A tyrosine on a strand of glucose-6-phosphate isomerase marks this target site, offering both a ring for packing and a hydroxyl for hydrogen bonding. Around it lie largely hydrophobic strands bordered by loops that carry charged residues.

Target sequence: MKKEYEKKTVRKLNDMKDRFKNTKGVRGNPLLYTVYINDFRTYETGLTVIEPGTINKEFYMTKGHRHKKPSREIYIPLSGKGKLLLQGAKAKLISMKKGEVYIIPKNQGHRLINTGNKRFEILTIYSKDTGHDYNFKFKKRVFK

Starting minibinder, 71 residues: MKEWEKVLEKMKKSNDPDDIIIYVWEFIAILQSKRGGSDEEIKKAIKEIREIAEKHGLSEVVNYVLDYIEL

Predicted structure:
């Protein structure tokens, strides 16, 4: 009973090789995750679907970013198993539980990691006018 | 007072659309994690939430998520 989406973002390994510790010996260009997006004017919703797997033992993950303008985001894990990496001055790694609401604090980098053997699905809600700082560097990695 | 009733009361008092959205998701999370109440109480609460969202111009995003979560 999922709603139709208006657009999507697809991330394959070649779109974000620099985010992984080691990509040596990896063949092909595997799909890492897809975000299915609906536009509600001021807000967007994203259904983030992260595939299971690793790149040289590092779990598949979202590209990760911090917002250029301070804003809150809402993350609701729907199925699968994974972690939320939050980083302000220090990095914090949270094991997410299905059906709980996680509010991403203003000015923190955030990244989702699939630590399970099935797709990790997260519903996200955010403000459209915040911008993305993809040059933000995370201090933690999550390996199998 | 049940936890989701407390969230609904905060929602009714709020004038900030950003906070109202957060309260809607808190309400959903409470119900999905095991919070009780009769089906009639929960249906009534959801109707009130849709009305609050409408008053603040949030109907589209709030109704989308309520329908998606199947409450």

The binder initially lays helix 2 across target Tyr43, Arg72, Ile74 and Ile76, while helix 4 meets target Phe40, Leu78 and Leu123. All structures and binding outcomes here are computed rather than measured. Each variant is built from, and compared with, the best design so far, called the incumbent. Edited residues always belong to the binder.

## Variant 1

Valine goes in place of Gln32, which grazes target Gly99, and phenylalanine in place of Tyr68, which rests on target Leu78. According to the structural model, the pair increases binding, and both edits are kept. Val32 meets target Leu78 and Lys98, while Phe68 lies among target Met1, Lys3, Leu47 and Leu78. Shedding polar groups probably suits this leucine patch, although neither edit is tested alone.

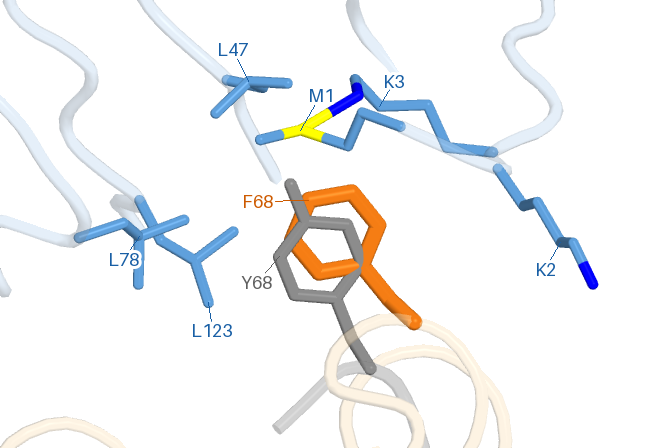
Phenylalanine (orange) in place of Tyr68 (gray), with target residues including Met1, Lys3, Leu47 and Leu78 in blue. Dashes in these pictures mark polar contacts in a single prediction; only those that persist from model to model count as bonds in the text.

## Variant 2

This variant has tryptophan in place of Arg35, which hydrogen-bonds to the backbone of target Gly99, and tyrosine in place of Val61, which contacts target Phe40. The model says these edits greatly weaken the interface, and the incumbent stands. No reliable bound arrangement emerges. A lost hydrogen bond or crowding near target Phe40 could be responsible.

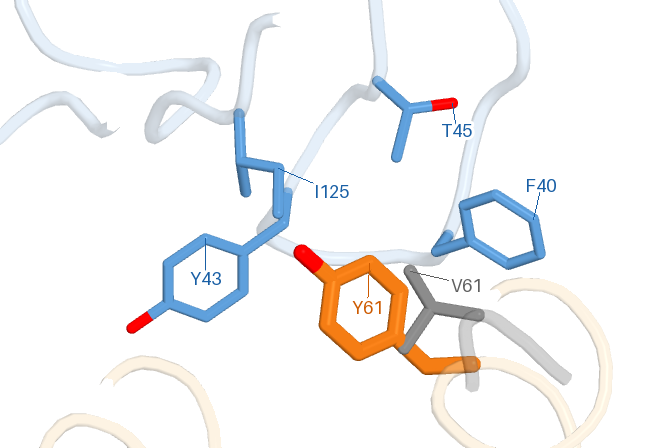
Tyrosine in place of Val61, with target Phe40, Tyr43, Thr45 and Ile125.

## Variant 3

Leucine stands in place of Val32, which touches target Leu78 and Lys98, and threonine in place of Val61, a neighbour of target Phe40. Introduced into this binder, the pair is a predicted setback and is dropped. The binder shifts, bringing Leu32 against target Phe40 and Thr45 and leaving Thr61 in faint contact with target Val101. Binder Asp18 loses its backbone hydrogen bond to target Arg72, suggesting that the new placement fits less well.

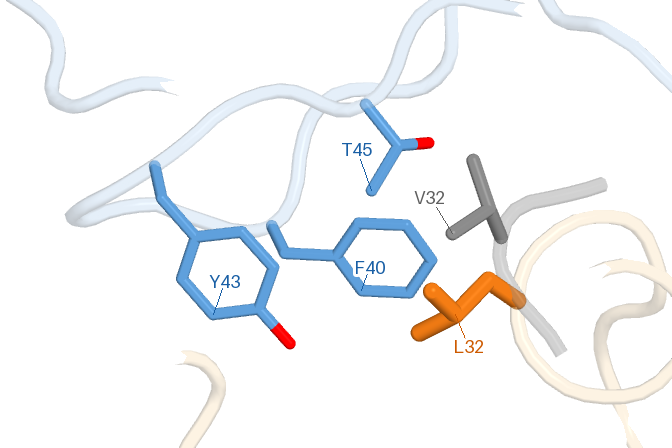
Leucine in place of Val32, with the old binder superposed on the new pose beside target Phe40, Tyr43 and Thr45.

## Variant 4

The single edit is valine in place of Lys34, a loop residue without a consistent target partner. In this variant, predicted recognition of the target is poorer, so lysine stays. The binder cannot be placed with confidence. Contacts do not explain the loss, though a branched side chain might disturb the loop.

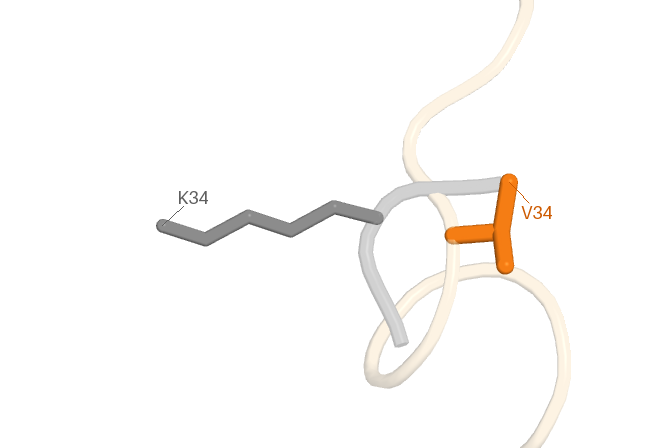
Valine in place of Lys34, overlaid on the incumbent's pose, with no target residue close enough to draw.

## Variant 5

Glutamate goes in place of Tyr64 and threonine in place of Phe68. The tyrosine hydrogen-bonds to target Asn38 and the Glu4 backbone and lies against Phe40, while the phenylalanine contacts target Met1, Lys3, Leu47 and Leu78. According to the structural model, the pair decreases binding, and it is discarded. No dependable pose results, plausibly because two smaller polar side chains cannot cover the surface the rings occupy.

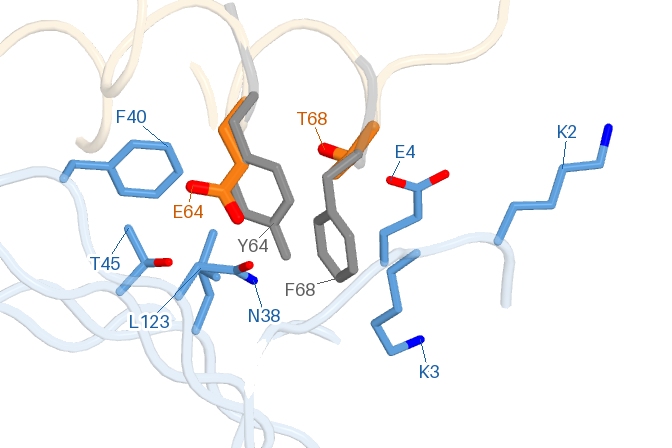
Glutamate in place of Tyr64 and threonine in place of Phe68, overlaid on the incumbent's pose near target Lys3, Asn38 and Phe40.

## Variant 6

Isoleucine appears in place of Trp25, which spans target Ile74, Ile76, Leu123, Thr124 and Ile125, and tyrosine in place of Val61, beside target Phe40. The model says the interface is much weaker, and neither edit is kept. The binding geometry is uncertain. Tyr61 also occurs in variant 2, making it a suspect and leaving the isoleucine's own effect unknown.

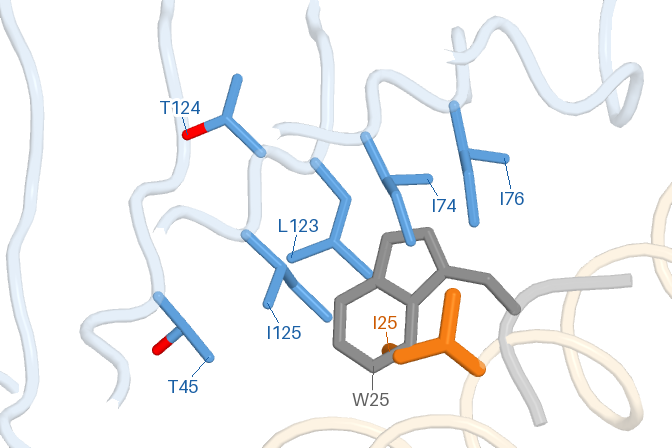
Isoleucine in place of Trp25, with target Ile74, Ile76, Leu123 and Ile125.

## Variant 7

Methionine goes in place of Ile21, which sits against target Tyr43 and Ile125. In this binder, the edit is a computed setback for binding, and isoleucine remains. Met21 retains only target Tyr43, and binder Trp25 loses target Leu123 and Thr124, despite gains elsewhere. The branched isoleucine probably fills this space better than a flexible chain.

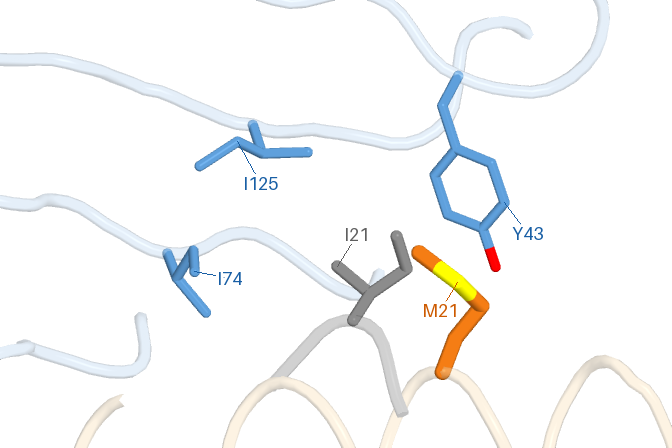
Methionine in place of Ile21, with target Tyr43, Ile74 and Ile125.

## Variant 8

The edit is leucine in place of Ile22, which contacts target Arg72 and Ile74. Predicted recognition is far better in this variant, which becomes the incumbent. Leu22 keeps target Ile74 and trades Arg72 for Ile103, while binder Phe68 gains target Leu123. Moving the branch one carbon outward apparently lets the side chain settle between two hydrophobic partners.

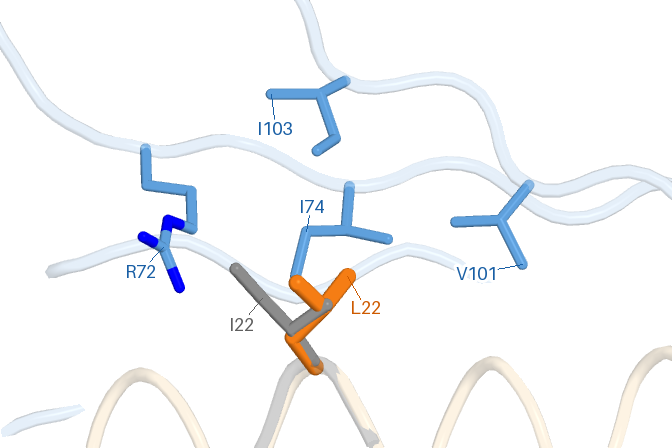
Leucine in place of Ile22, with target Arg72, Ile74, Val101 and Ile103.

## Variant 9

Isoleucine stands in place of Tyr64, which lies against target Asn38 and Phe40 and hydrogen-bonds to the former. According to the structural model, binding decreases sharply, so tyrosine is retained. No trustworthy pose is found. Together with variant 5, this suggests that the position needs the ring's shape or reach, which hydrophobicity alone does not supply.

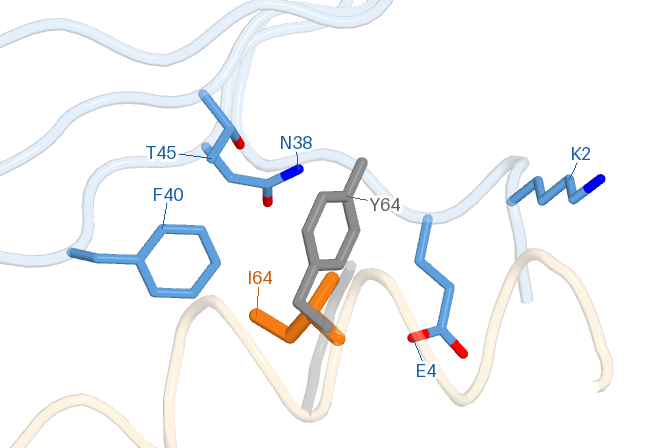
Isoleucine in place of Tyr64, overlaid on the incumbent's pose near target Asn38, Phe40 and Thr45.

## Variant 10

Glutamine goes in place of Ile21, which contacts target Tyr43 and Ile125, and leucine in place of Glu70, which brushes target Lys2. The model says the pair severely weakens the interface, and it is set aside. The binder's placement is unresolved. A polar amide probably suits the hydrophobic surroundings of position 21 poorly, but the leucine may also contribute.

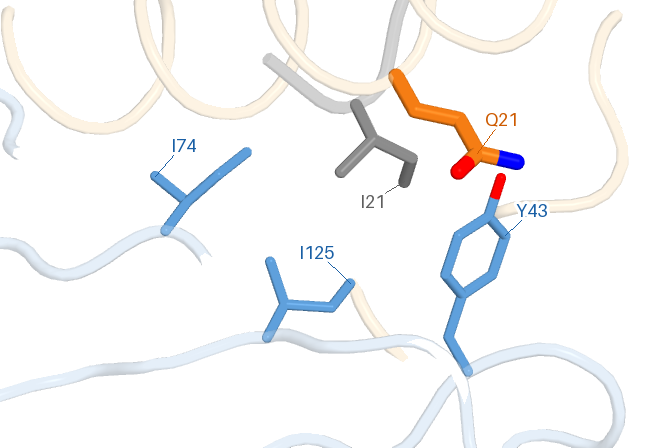
Glutamine in place of Ile21, overlaid on the incumbent's pose near target Tyr43, Ile74 and Ile125.

## Variant 11

This variant carries aspartate in place of Glu26, which touches target Val101, and glutamine in place of Ala29, which nestles against target Ile76 and Gly99. Introduced together, the edits are a large predicted setback and are dropped. The model settles on no clear complex. Glutamine may overfill the alanine's space, and the shorter aspartate may fall short of its partner.

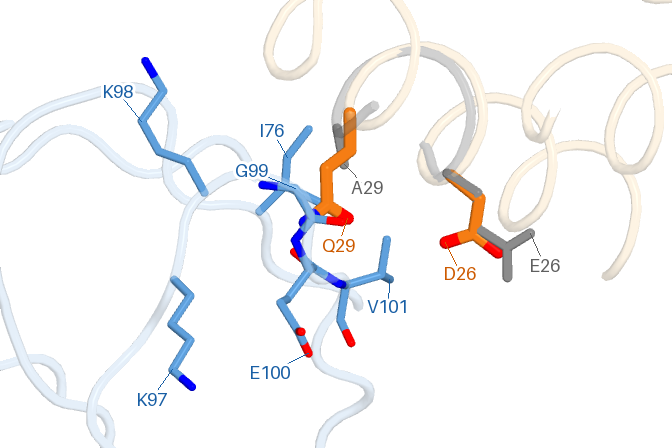
Glutamine in place of Ala29 and aspartate in place of Glu26, overlaid on the incumbent's pose near target Ile76, Gly99 and Val101.

## Variant 12

Valine appears in place of Ile28, which contacts target Ile76, and glycine in place of Ser33, which contacts target Lys98. Modelled recognition is better, and both edits carry forward. Val28 keeps its partner, Gly33 only skims target Lys98 and Gly99, and binder Val32 regains target Lys98. Binder Tyr64 gains target Thr45 but loses Asn38, so that hydrogen bond seems dispensable. The smaller residues may jointly let helix 2 seat more comfortably.

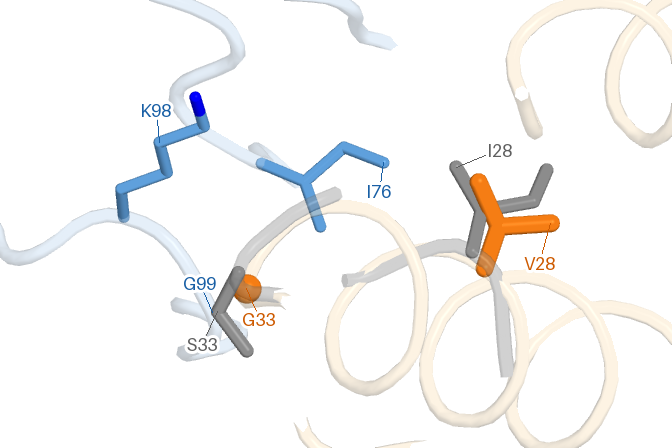
Glycine in place of Ser33 and valine in place of Ile28, with target Ile76, Lys98 and Gly99.

## Variant 13

Methionine goes in place of Trp25, which covers target Ile74, Ile76, Leu123 and Ile125, and lysine in place of Glu60, which leans on target Phe40. According to the structural model, the pair increases binding, giving a new incumbent. Both positions keep their partners, binder Leu58 gains target Tyr43, and binder Tyr64 recovers its hydrogen bond to target Asn38. Flexible methionine may conform well to this aliphatic patch, but the two contributions cannot be separated.

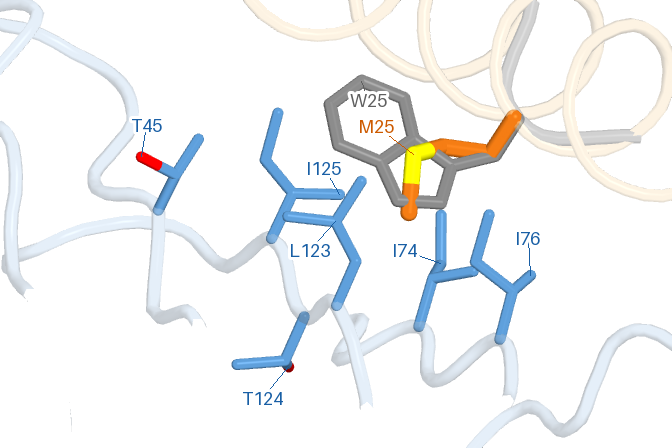
Methionine in place of Trp25, with target Ile74, Ile76, Leu123 and Ile125.

## Variant 14

Threonine stands in place of Asp19, which forms a salt bridge with target Arg72, and glutamate in place of Ala29, next to target Ile76 and Gly99. The model says the interface weakens greatly, and the incumbent is unchanged. No convincing bound structure is obtained. Removing the salt bridge and forcing a charge into a tight space are both plausible causes.

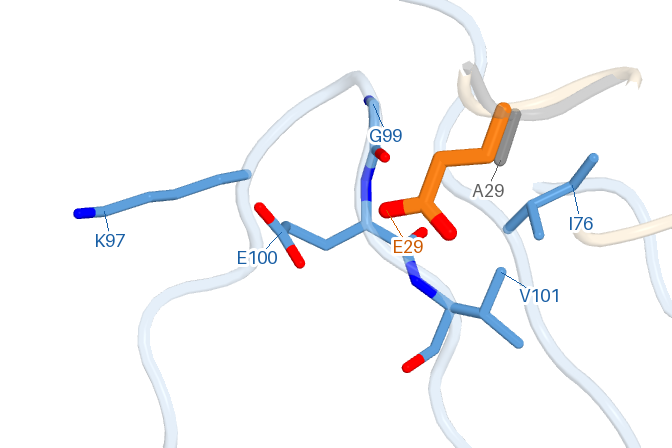
Glutamate in place of Ala29, overlaid on the incumbent's pose near target Ile76, Gly99 and Glu100.

## Variant 15

Tyrosine goes in place of Leu22, between target Ile74 and Ile103, and lysine in place of Val61, against target Phe40. Introduced into this binder, the pair is a major computed setback and is discarded. The binder moves, with Tyr22 meeting target Arg72 and Ile74. Lys61 still touches target Phe40 and adds a salt bridge to Glu6 and a hydrogen bond to the Asp39 backbone. Binder Asp18 exchanges its bonds to target Tyr43 and Arg72 for ones to Arg41 and Thr42. The new polar contacts apparently fail to compensate for the displacement.

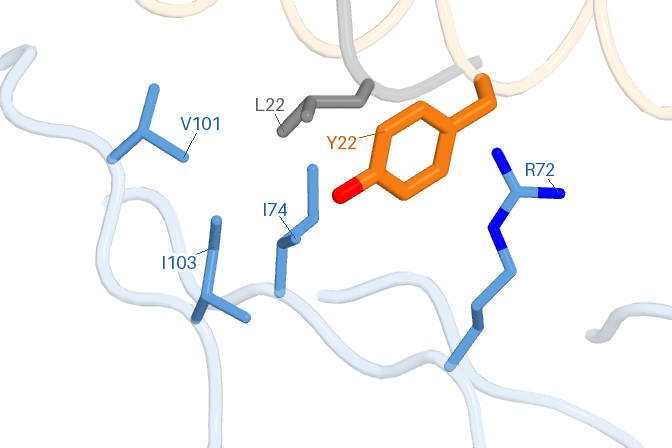
Tyrosine in place of Leu22, with target Arg72, Ile74, Val101 and Ile103.

## Variant 16

The edits are lysine in place of Glu3, which has no persistent target contact from helix 1, and aspartate in place of Lys60, which touches target Phe40. Predicted recognition is essentially intact, and without a clear gain the incumbent stays. Asp60 keeps target Phe40 and forms a salt bridge with Arg41, while binder Arg35 loses its hold on target Gly99. Gains and losses may roughly cancel.

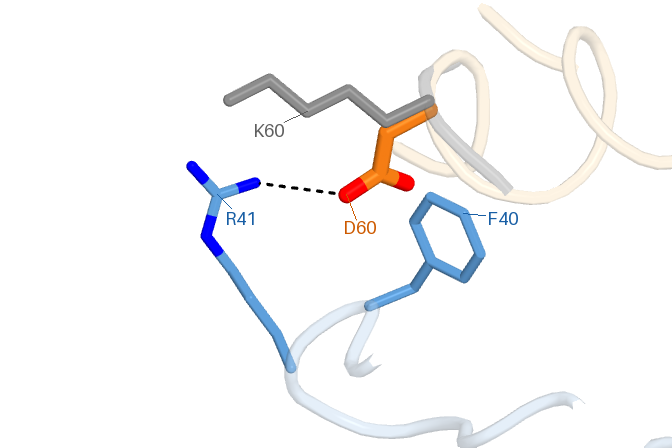
Aspartate in place of Lys60, with target Phe40 and Arg41.

## Variant 17

Lysine appears in place of Pro17, which lightly contacts target Tyr43, and arginine in place of Ala29, which abuts target Ile76 and Gly99. According to the structural model, binding decreases steeply, and neither edit is kept. Lys17 remains peripheral, whereas Arg29 lies against target Glu100 and Val101, and binder Val32 loses target Leu78 and Lys98. As in variants 11 and 14, excess bulk at position 29 is a likely but unisolated cause.

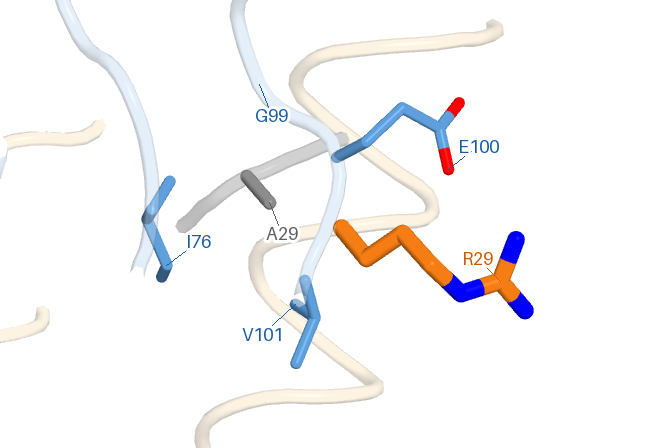
Arginine in place of Ala29, with target Ile76, Gly99, Glu100 and Val101.

## What the predictions favor

The best design is variant 13, which has a confidently modelled interface and is predicted to bind far better than the start. It carries the new residues Leu22, Met25, Val28, Val32, Gly33, Lys60 and Phe68.

Final sequence: MKEWEKVLEKMKKSNDPDDIILYVMEFVAILVGKRGGSDEEIKKAIKEIREIAEKHGLSKVVNYVLDFIEL

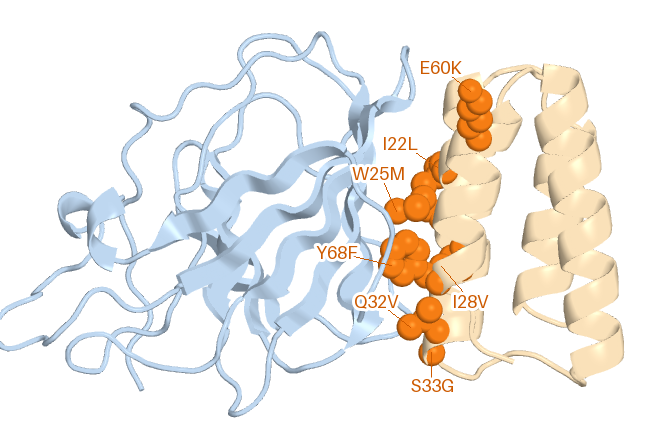
The final complex, with the target pale blue, the binder pale orange and side chains that differ from the start as orange spheres.

The predictions favor a closely fitted hydrophobic face on helix 2. Binder Ile21 meets target Tyr43 and Ile125, Leu22 meets target Ile74 and Ile103, Met25 covers the central aliphatic patch, and Val28 and Val32 reach target Ile76 and Leu78, respectively. Shape matters, since conservative single edits at positions 21 and 22 move predicted binding in opposite directions.

On helix 4, the favored side chains are aromatic, with Tyr64 against target Asn38 and Phe40 and Phe68 against target Leu47, Leu78 and Leu123. Polar contacts border this core: binder Asp18 bonds to target Tyr43 and Arg72, Asp19 pairs with target Arg72, and Arg35 reaches the backbone of target Gly99. Binder position 60 appears to accept either charge.

The predictions argue against removing the ring at binder position 64 or putting valine at loop position 34. They also favor keeping Ala29 small and Val61 compact and nonpolar, since every variant altering either fares worse, although always alongside a second edit.